Designing a minibinder against mouse FKBP7

The binder covers a patch of strands and loops on the FKBP-type domain of mouse peptidyl-prolyl cis-trans isomerase FKBP7. The strands present a hydrophobic cluster of leucine, tryptophan and valine, and the loops border it with acidic side chains and histidines.

The target sequence is: GDLLNAHYDGYLAKDGSKFYCSRTQDEGHPKWFVLGVGHVIKGLDIAMMDMCPGEKRKVIIPPSFAYGKEGYAEGKIPPNATLMFEIELYAVT

The starting minibinder, 78 residues long, is: SMLMKFLKKLKKIIRGVAIQYANGQSPEAVKDILRVLLRKAQKLGMSLDDFFDFVLTIDDSKRFQKLVKRIKKIFKNQ

This is the structural model for those sequences.
Amino acid sequence: GDLLNAHYDGYLAKDGSKFYCSRTQDEGHPKWFVLGVGHVIKGLDIAMMDMCPGEKRKVIIPPSFAYGKEGYAEGKIPPNATLMFEIELYAVT
Amino acid sequence: SMLMKFLKKLKKIIRGVAIQYANGQSPEAVKDILRVLLRKAQKLGMSLDDFFDFVLTIDDSKRFQKLVKRIKKIFKNQ
């Protein structure tokens, strides 16, 4: 349950379309969230467990660790979508 | 001191969380964040009441203050 401060941007791996951008939210401030309790998808929890402050990482997240067969956002993320996230970790508290 | 360093960090975090809440972050996510921060504060010797008194000084938004007060009641009953 660590508290993290990070920016992350999400893309559909199939065509590179961007479906999420933390940088355009909250006046550009990095997101504060708790790791491992469902504040982010499971693939992001796993990826960030071993990141250090200051680290940038690109991760490929299979659908079983993302939104699965159901997708999300009324098809913005289709069923069985593999995702790519660009993560920048600022702090672990 | 360790407590003073924590309080400076706490101000930064709470300001960020208040913005996130104003922009649609769920009350449950705010509660999870405050629980982590409360546990760290208590390890440094702050009481629950002192922690929430401090948090309530950081952001003056009535909506955010209402939420923080509700979360305090939840934690006192656990």

On the binder's first helix, Ile13 rests against target Leu3 and Trp32, Gln20 lies along Lys31 and hydrogen-bonds to the Trp32 backbone, and Ile19 and Asn23 meet Asp26. On its second helix, Ala29 and Asp32 face target His39, Ile33 and Leu37 cover Leu3, Val36 meets Val34, and Lys40 reaches Thr93. All structures and binding effects here are computed predictions, not measurements. Each round edits the current lead, the best binder so far.

In round one, with Gly16Ala+Ile19Met, predicted association is disfavored relative to the starting design. Alanine only grazes target Trp32, as glycine does, while methionine keeps the contact with target Asp26 and extends to Glu27 and His29. The added contacts do not explain the loss, and the starting design stays.

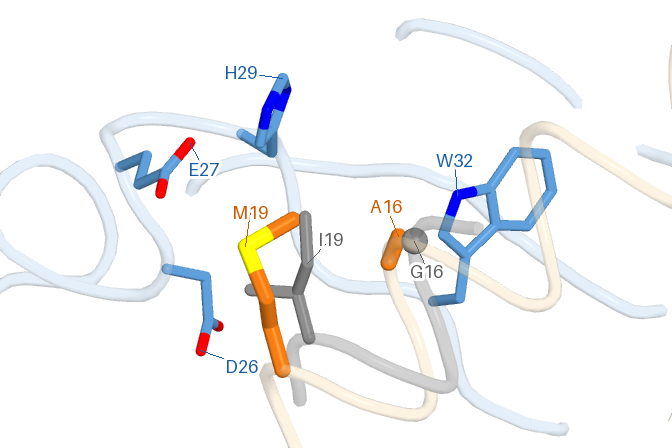
Ile19Met and Gly16Ala, with old side chains in gray, new ones in orange, and target Asp26, Glu27, His29 and Trp32 in blue. These views use one predicted model apiece and draw its polar contacts as dashes; some don't hold up in repeat predictions, and the text doesn't count them.

In round two, Gly16Asn+Leu37Arg makes predicted binding much weaker. The variant cannot be placed reliably on the target. Arginine puts a charge where binder Leu37 covers the hydrophobic target Leu3, a plausible cost, though the asparagine beside target Trp32 may also contribute.

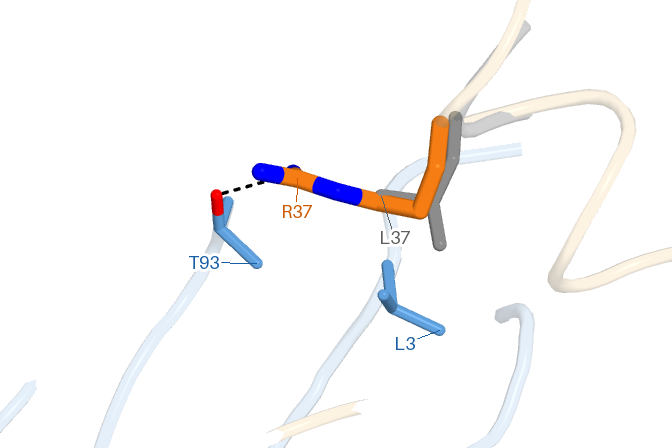
Leu37Arg with target Leu3 and Thr93.

In round three, Lys5Ser+Glu28Lys appears to leave the modelled binder better at binding the target. Position 5 has no consistent contact before or after, and position 28 goes from none to brushing target Val37. So little contact hardly explains the gain, which might reflect charge distribution or the helices themselves. Both edits enter the current lead.

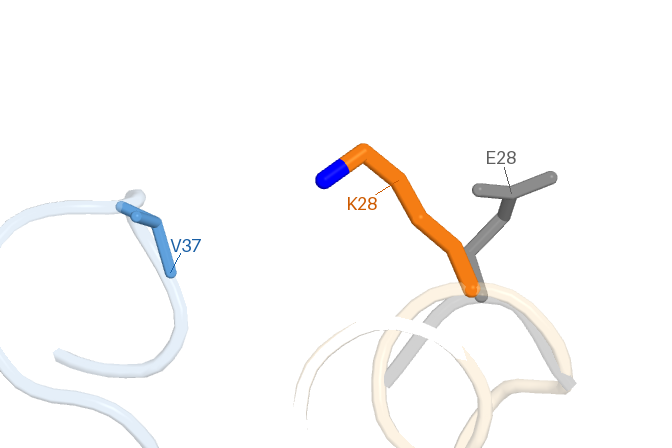
Glu28Lys with target Val37.

Round four's Gly16Glu variant, set against the current lead, is predicted to be a much stronger binder. Where glycine scarcely reaches target Trp32, glutamate hydrogen-bonds to it and lies against target His29. Its length probably lets it span the gap from the first helix and offer a carboxylate to the indole NH. This single edit accounts for the gain and is carried forward.

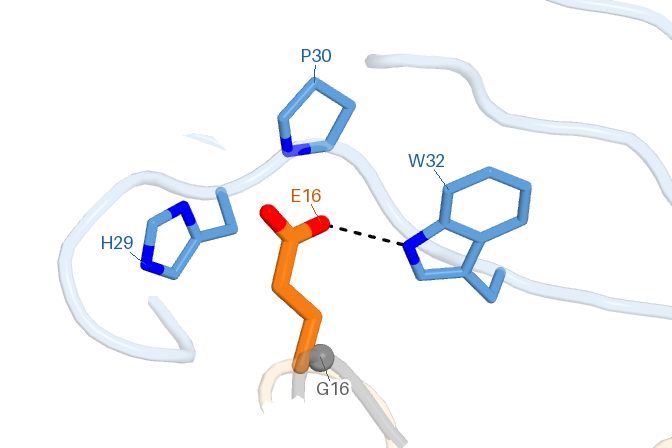
Gly16Glu with target His29, Pro30 and Trp32.

For the binder carrying Ile19Pro+Ala29Glu+Arg35Lys in round five, computed association is strongly disfavored relative to the current lead. Proline all but loses the contact with target Asp26 and, lacking a backbone NH, probably disturbs the first helix. Glu29 still sits against target His39, and position 35 stays out of steady contact. Proline is the likeliest culprit, but it is not tested alone.

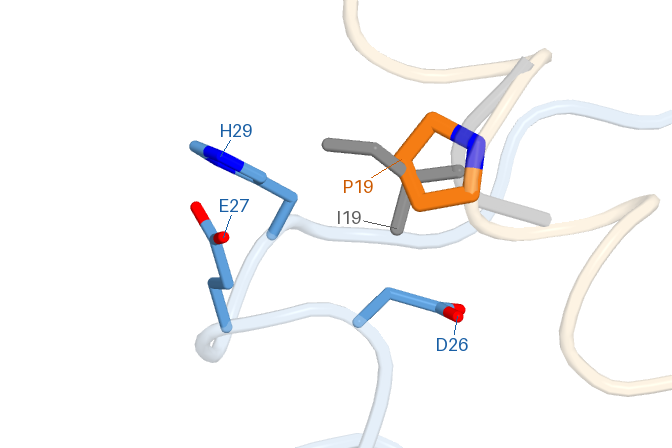
Ile19Pro with target Asp26, Glu27 and His29.

In round six, Ala29Asp+Lys40Ile is expected to make binding far weaker. No dependable complex emerges. In the current lead, Ala29 fits against target His39 and Lys40 against target Thr93. Aspartate is charged and a poorer helix former than alanine, while isoleucine lacks lysine's reach, so either could unsettle the second helix's hold.

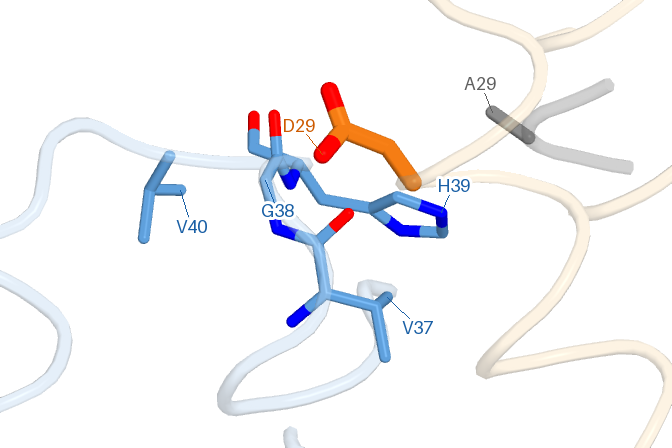
Ala29Asp, laid onto the earlier design's pose, with target Val37, Gly38, His39 and Val40.

As modelled in round seven, Val17Leu+Leu37Phe leaves the binder much worse at binding. Binder Val17 touches target Trp32 in the current lead, and leucine loses that contact. Phe37 stays on target Leu3, but binder Ile13 comes off Leu3 and binder Val36 off target Val34, while binder Ile19 picks up target Glu27. The larger side chains seem to shift how both helices sit.

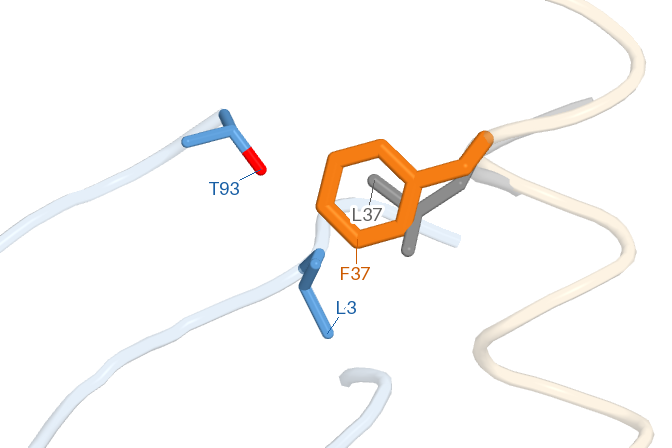
Leu37Phe with target Leu3 and Thr93.

The Glu16Asp+Gln20Ser+Leu37Lys variant of round eight is predicted to be a far weaker binder than the current lead. Its position on the target is uncertain. The edits shorten both side chains that hydrogen-bond to target Trp32 and put a charge where leucine covers target Leu3. Any of these could matter.

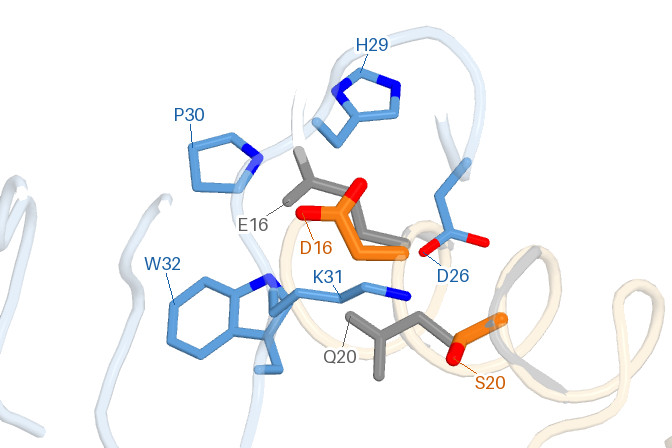
Gln20Ser and Glu16Asp, laid onto the earlier design's pose, with target Asp26, His29, Pro30, Lys31 and Trp32.

With Glu16Asp+Asp32Thr+Ile33Met in round nine, predicted association is heavily disfavored. Asp16 still hydrogen-bonds to target Trp32 and rests against it, but no longer reaches His29. Thr32 touches target Val34 and His39 without aspartate's hydrogen bond to the histidine, and Met33 covers target Leu3 and Trp32 as isoleucine does in the current lead. The interactions lost at the two histidines are a reasonable explanation.

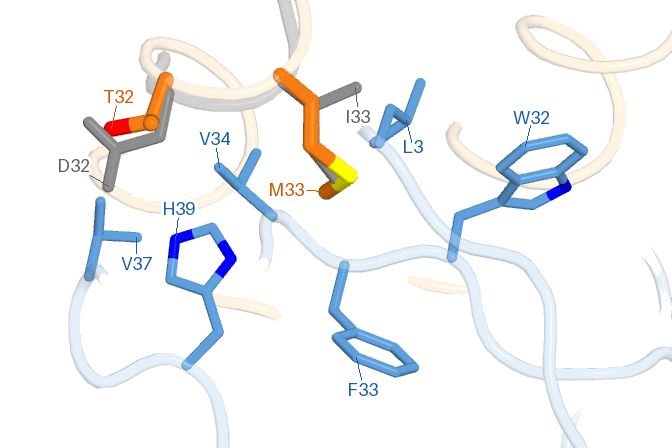
Ile33Met and Asp32Thr with target Leu3, Trp32, Val34 and His39.

In round ten, Gln20Trp makes computed binding much weaker. The model finds no convincing placement for the binder. Glutamine lies along target Asp26, Lys31 and Trp32 and hydrogen-bonds to the Trp32 backbone. A slender amide suits exposed backbone on a strand, and a bulky indole probably can neither fit there nor reproduce that bond.

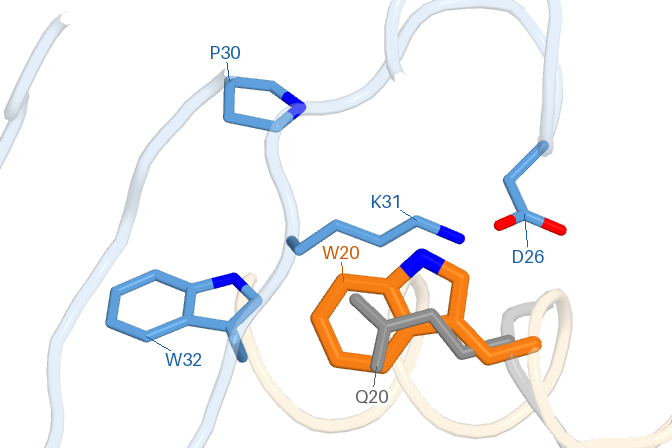
Gln20Trp with target Asp26, Pro30, Lys31 and Trp32.

In round eleven's model, Glu16Ser appears to leave the binder far worse at binding. Serine only skims target His29, Pro30 and Trp32, and the hydrogen bond is gone. Binder Val17 and Ile33 also lose contact with Trp32. Polarity alone seems insufficient, and glutamate's reach may help seat the neighboring side chains around the tryptophan.

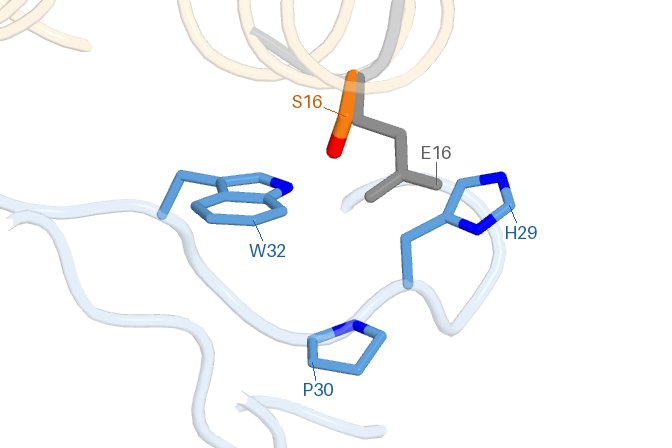
Glu16Ser with target His29, Pro30 and Trp32.

Round twelve's Lys9Leu+Ile19Leu variant, set against the current lead, is a stronger binder in the prediction. Leu9 lightly touches target Thr93, where lysine has no lasting contact. Leu19 keeps target Asp26 and adds Glu27, although binder Gln20 comes off Asp26. Methionine also reaches Glu27 in round one, so that contact alone is no sure explanation. Both edits are kept, with the credit unresolved.

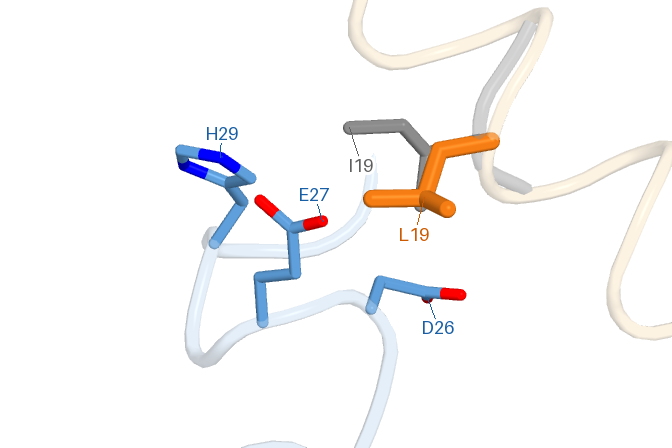
Ile19Leu with target Asp26, Glu27 and His29.

For Glu16Arg+Ile33Phe in round thirteen, modelled association is strongly disfavored relative to the current lead. Arginine lies against target His29 and Trp32 without the hydrogen bond, and binder Val17 leaves Trp32. Phenylalanine spreads beyond target Leu3 and Trp32 to Phe33, Val34 and His39, while binder Leu9, Asp32 and Val36 settle onto target Thr93, Val37 and Leu3, respectively. The extra contact apparently cannot offset the disturbed arrangement around Trp32.

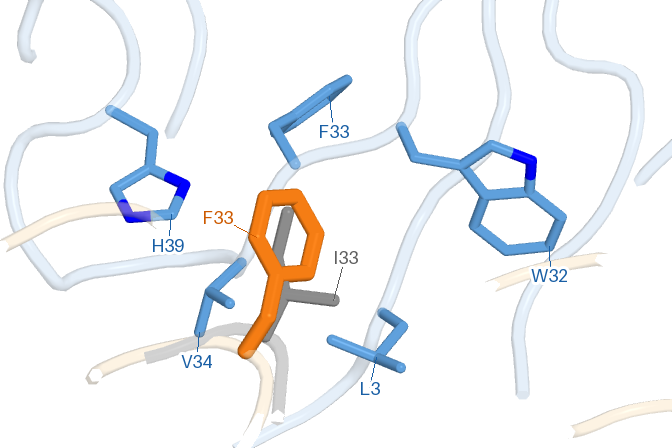
Ile33Phe with target Leu3, Trp32, Phe33, Val34 and His39.

In round fourteen, Gln20Arg+Ile33Asn is predicted to make binding far weaker. There is no trustworthy bound structure to inspect. Arginine replaces the amide that bonds to the backbone of target Trp32, and asparagine puts a polar group where isoleucine covers target Leu3 and Trp32. Both look chemically costly.

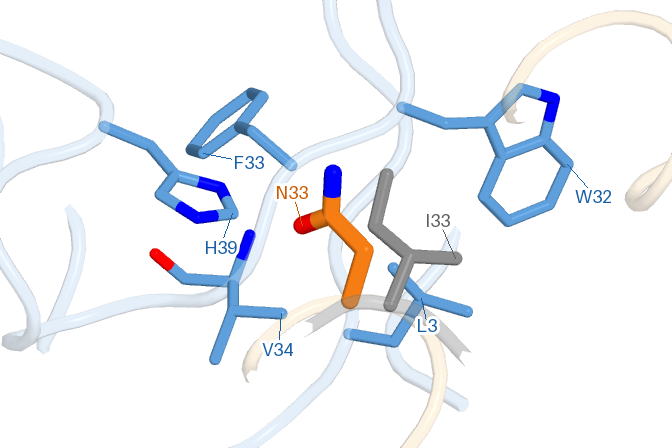
Ile33Asn, laid onto the earlier design's pose, with target Leu3, Trp32, Phe33, Val34 and His39.

In round fifteen, Leu7Lys+Ala41Gly+Arg63Lys appears to leave the modelled binder better at binding. These positions lie on the first, second and fourth helices, and none holds a steady contact with the target before or after. The contacts therefore do not explain the gain, though an effect on the binder's own fold is possible. All three edits join the current lead.

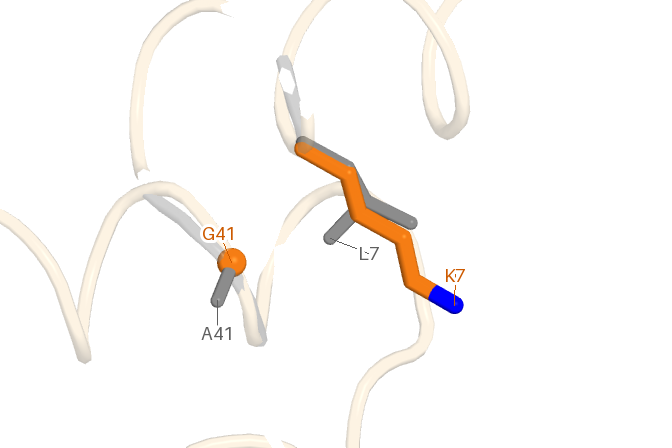
Leu7Lys and Ala41Gly, with no target residue close enough to be drawn.

The Ile33Phe+Val36Asn variant of round sixteen is computed to be a much weaker binder than the current lead. It takes up no well-defined position on the target. Binder Ile33 and Val36 normally cover target Leu3, Trp32 and Val34. The ring may crowd that cluster, and asparagine is a poor partner for valine, but their effects cannot be separated.

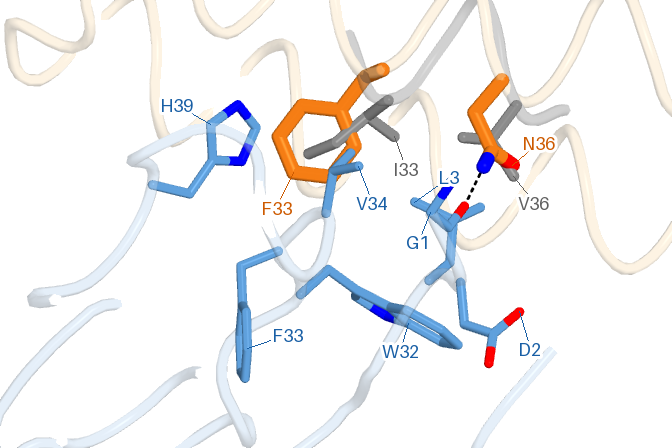
Ile33Phe and Val36Asn with target Leu3, Trp32, Phe33, Val34 and His39.

With Leu19Tyr+Gln20Trp in round seventeen, predicted association is strongly disfavored relative to the current lead. The bound arrangement is again unresolved. Tyrosine replaces the leucine against target Asp26 and Glu27, and tryptophan removes the amide that bonds to target Trp32. Gln20Trp is damaging alone in round ten, so this says little about tyrosine.

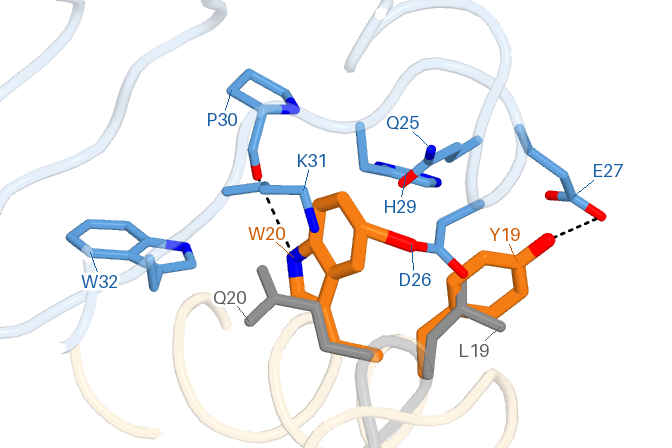
Gln20Trp and Leu19Tyr with target Asp26, Glu27, His29, Lys31 and Trp32.

The best design overall is the lead from round fifteen, carrying Lys5Ser+Leu7Lys+Lys9Leu+Gly16Glu+Ile19Leu+Glu28Lys+Ala41Gly+Arg63Lys. It is predicted to bind far better than the starting design, and its interface is modelled with confidence.

Its sequence is: SMLMSFKKLLKKIIREVALQYANGQSPKAVKDILRVLLRKGQKLGMSLDDFFDFVLTIDDSKKFQKLVKRIKKIFKNQ

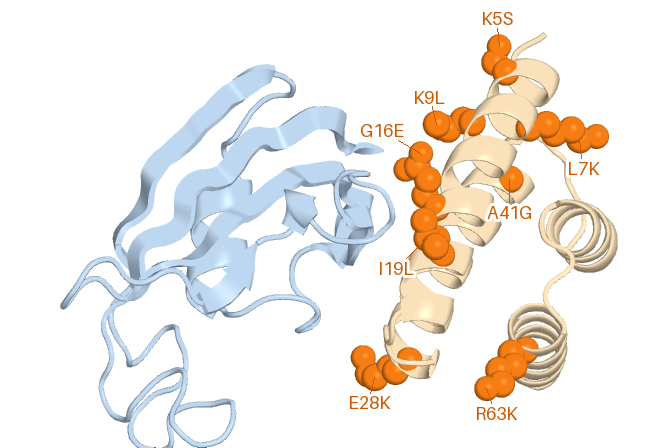
The whole final complex, with the target in pale blue, the binder in pale orange, and side chains that differ from the start as orange spheres.

The predictions favor a binder organized around target Trp32. The clearest evidence, from single edits, supports glutamate at binder position 16, long enough to hydrogen-bond to Trp32 while resting on target His29, and glutamine at 20, bonding to the Trp32 backbone. Around them, the aliphatic binder residues Ile13, Val17, Ile33, Val36 and Leu37 cover target Leu3, Trp32 and Val34. At the rim, the favored design sets Leu19 against target Asp26 and Glu27, bonds Asn23 to Asp26, offers a small Ala29 and a hydrogen-bonding Asp32 to target His39, and lays Lys40 on target Thr93.

The predictions argue against serine at binder position 16 and tryptophan at 20. Less certainly, because the edits come in combinations, they disfavor the other replacements tried for Glu16 and Gln20, aromatic or polar side chains over the hydrophobic cluster, proline in the first helix, acids at 29, and losing the hydrogen bond to target His39. They favor moderately sized hydrophobic side chains and well-placed hydrogen bonds over simply touching more of the target.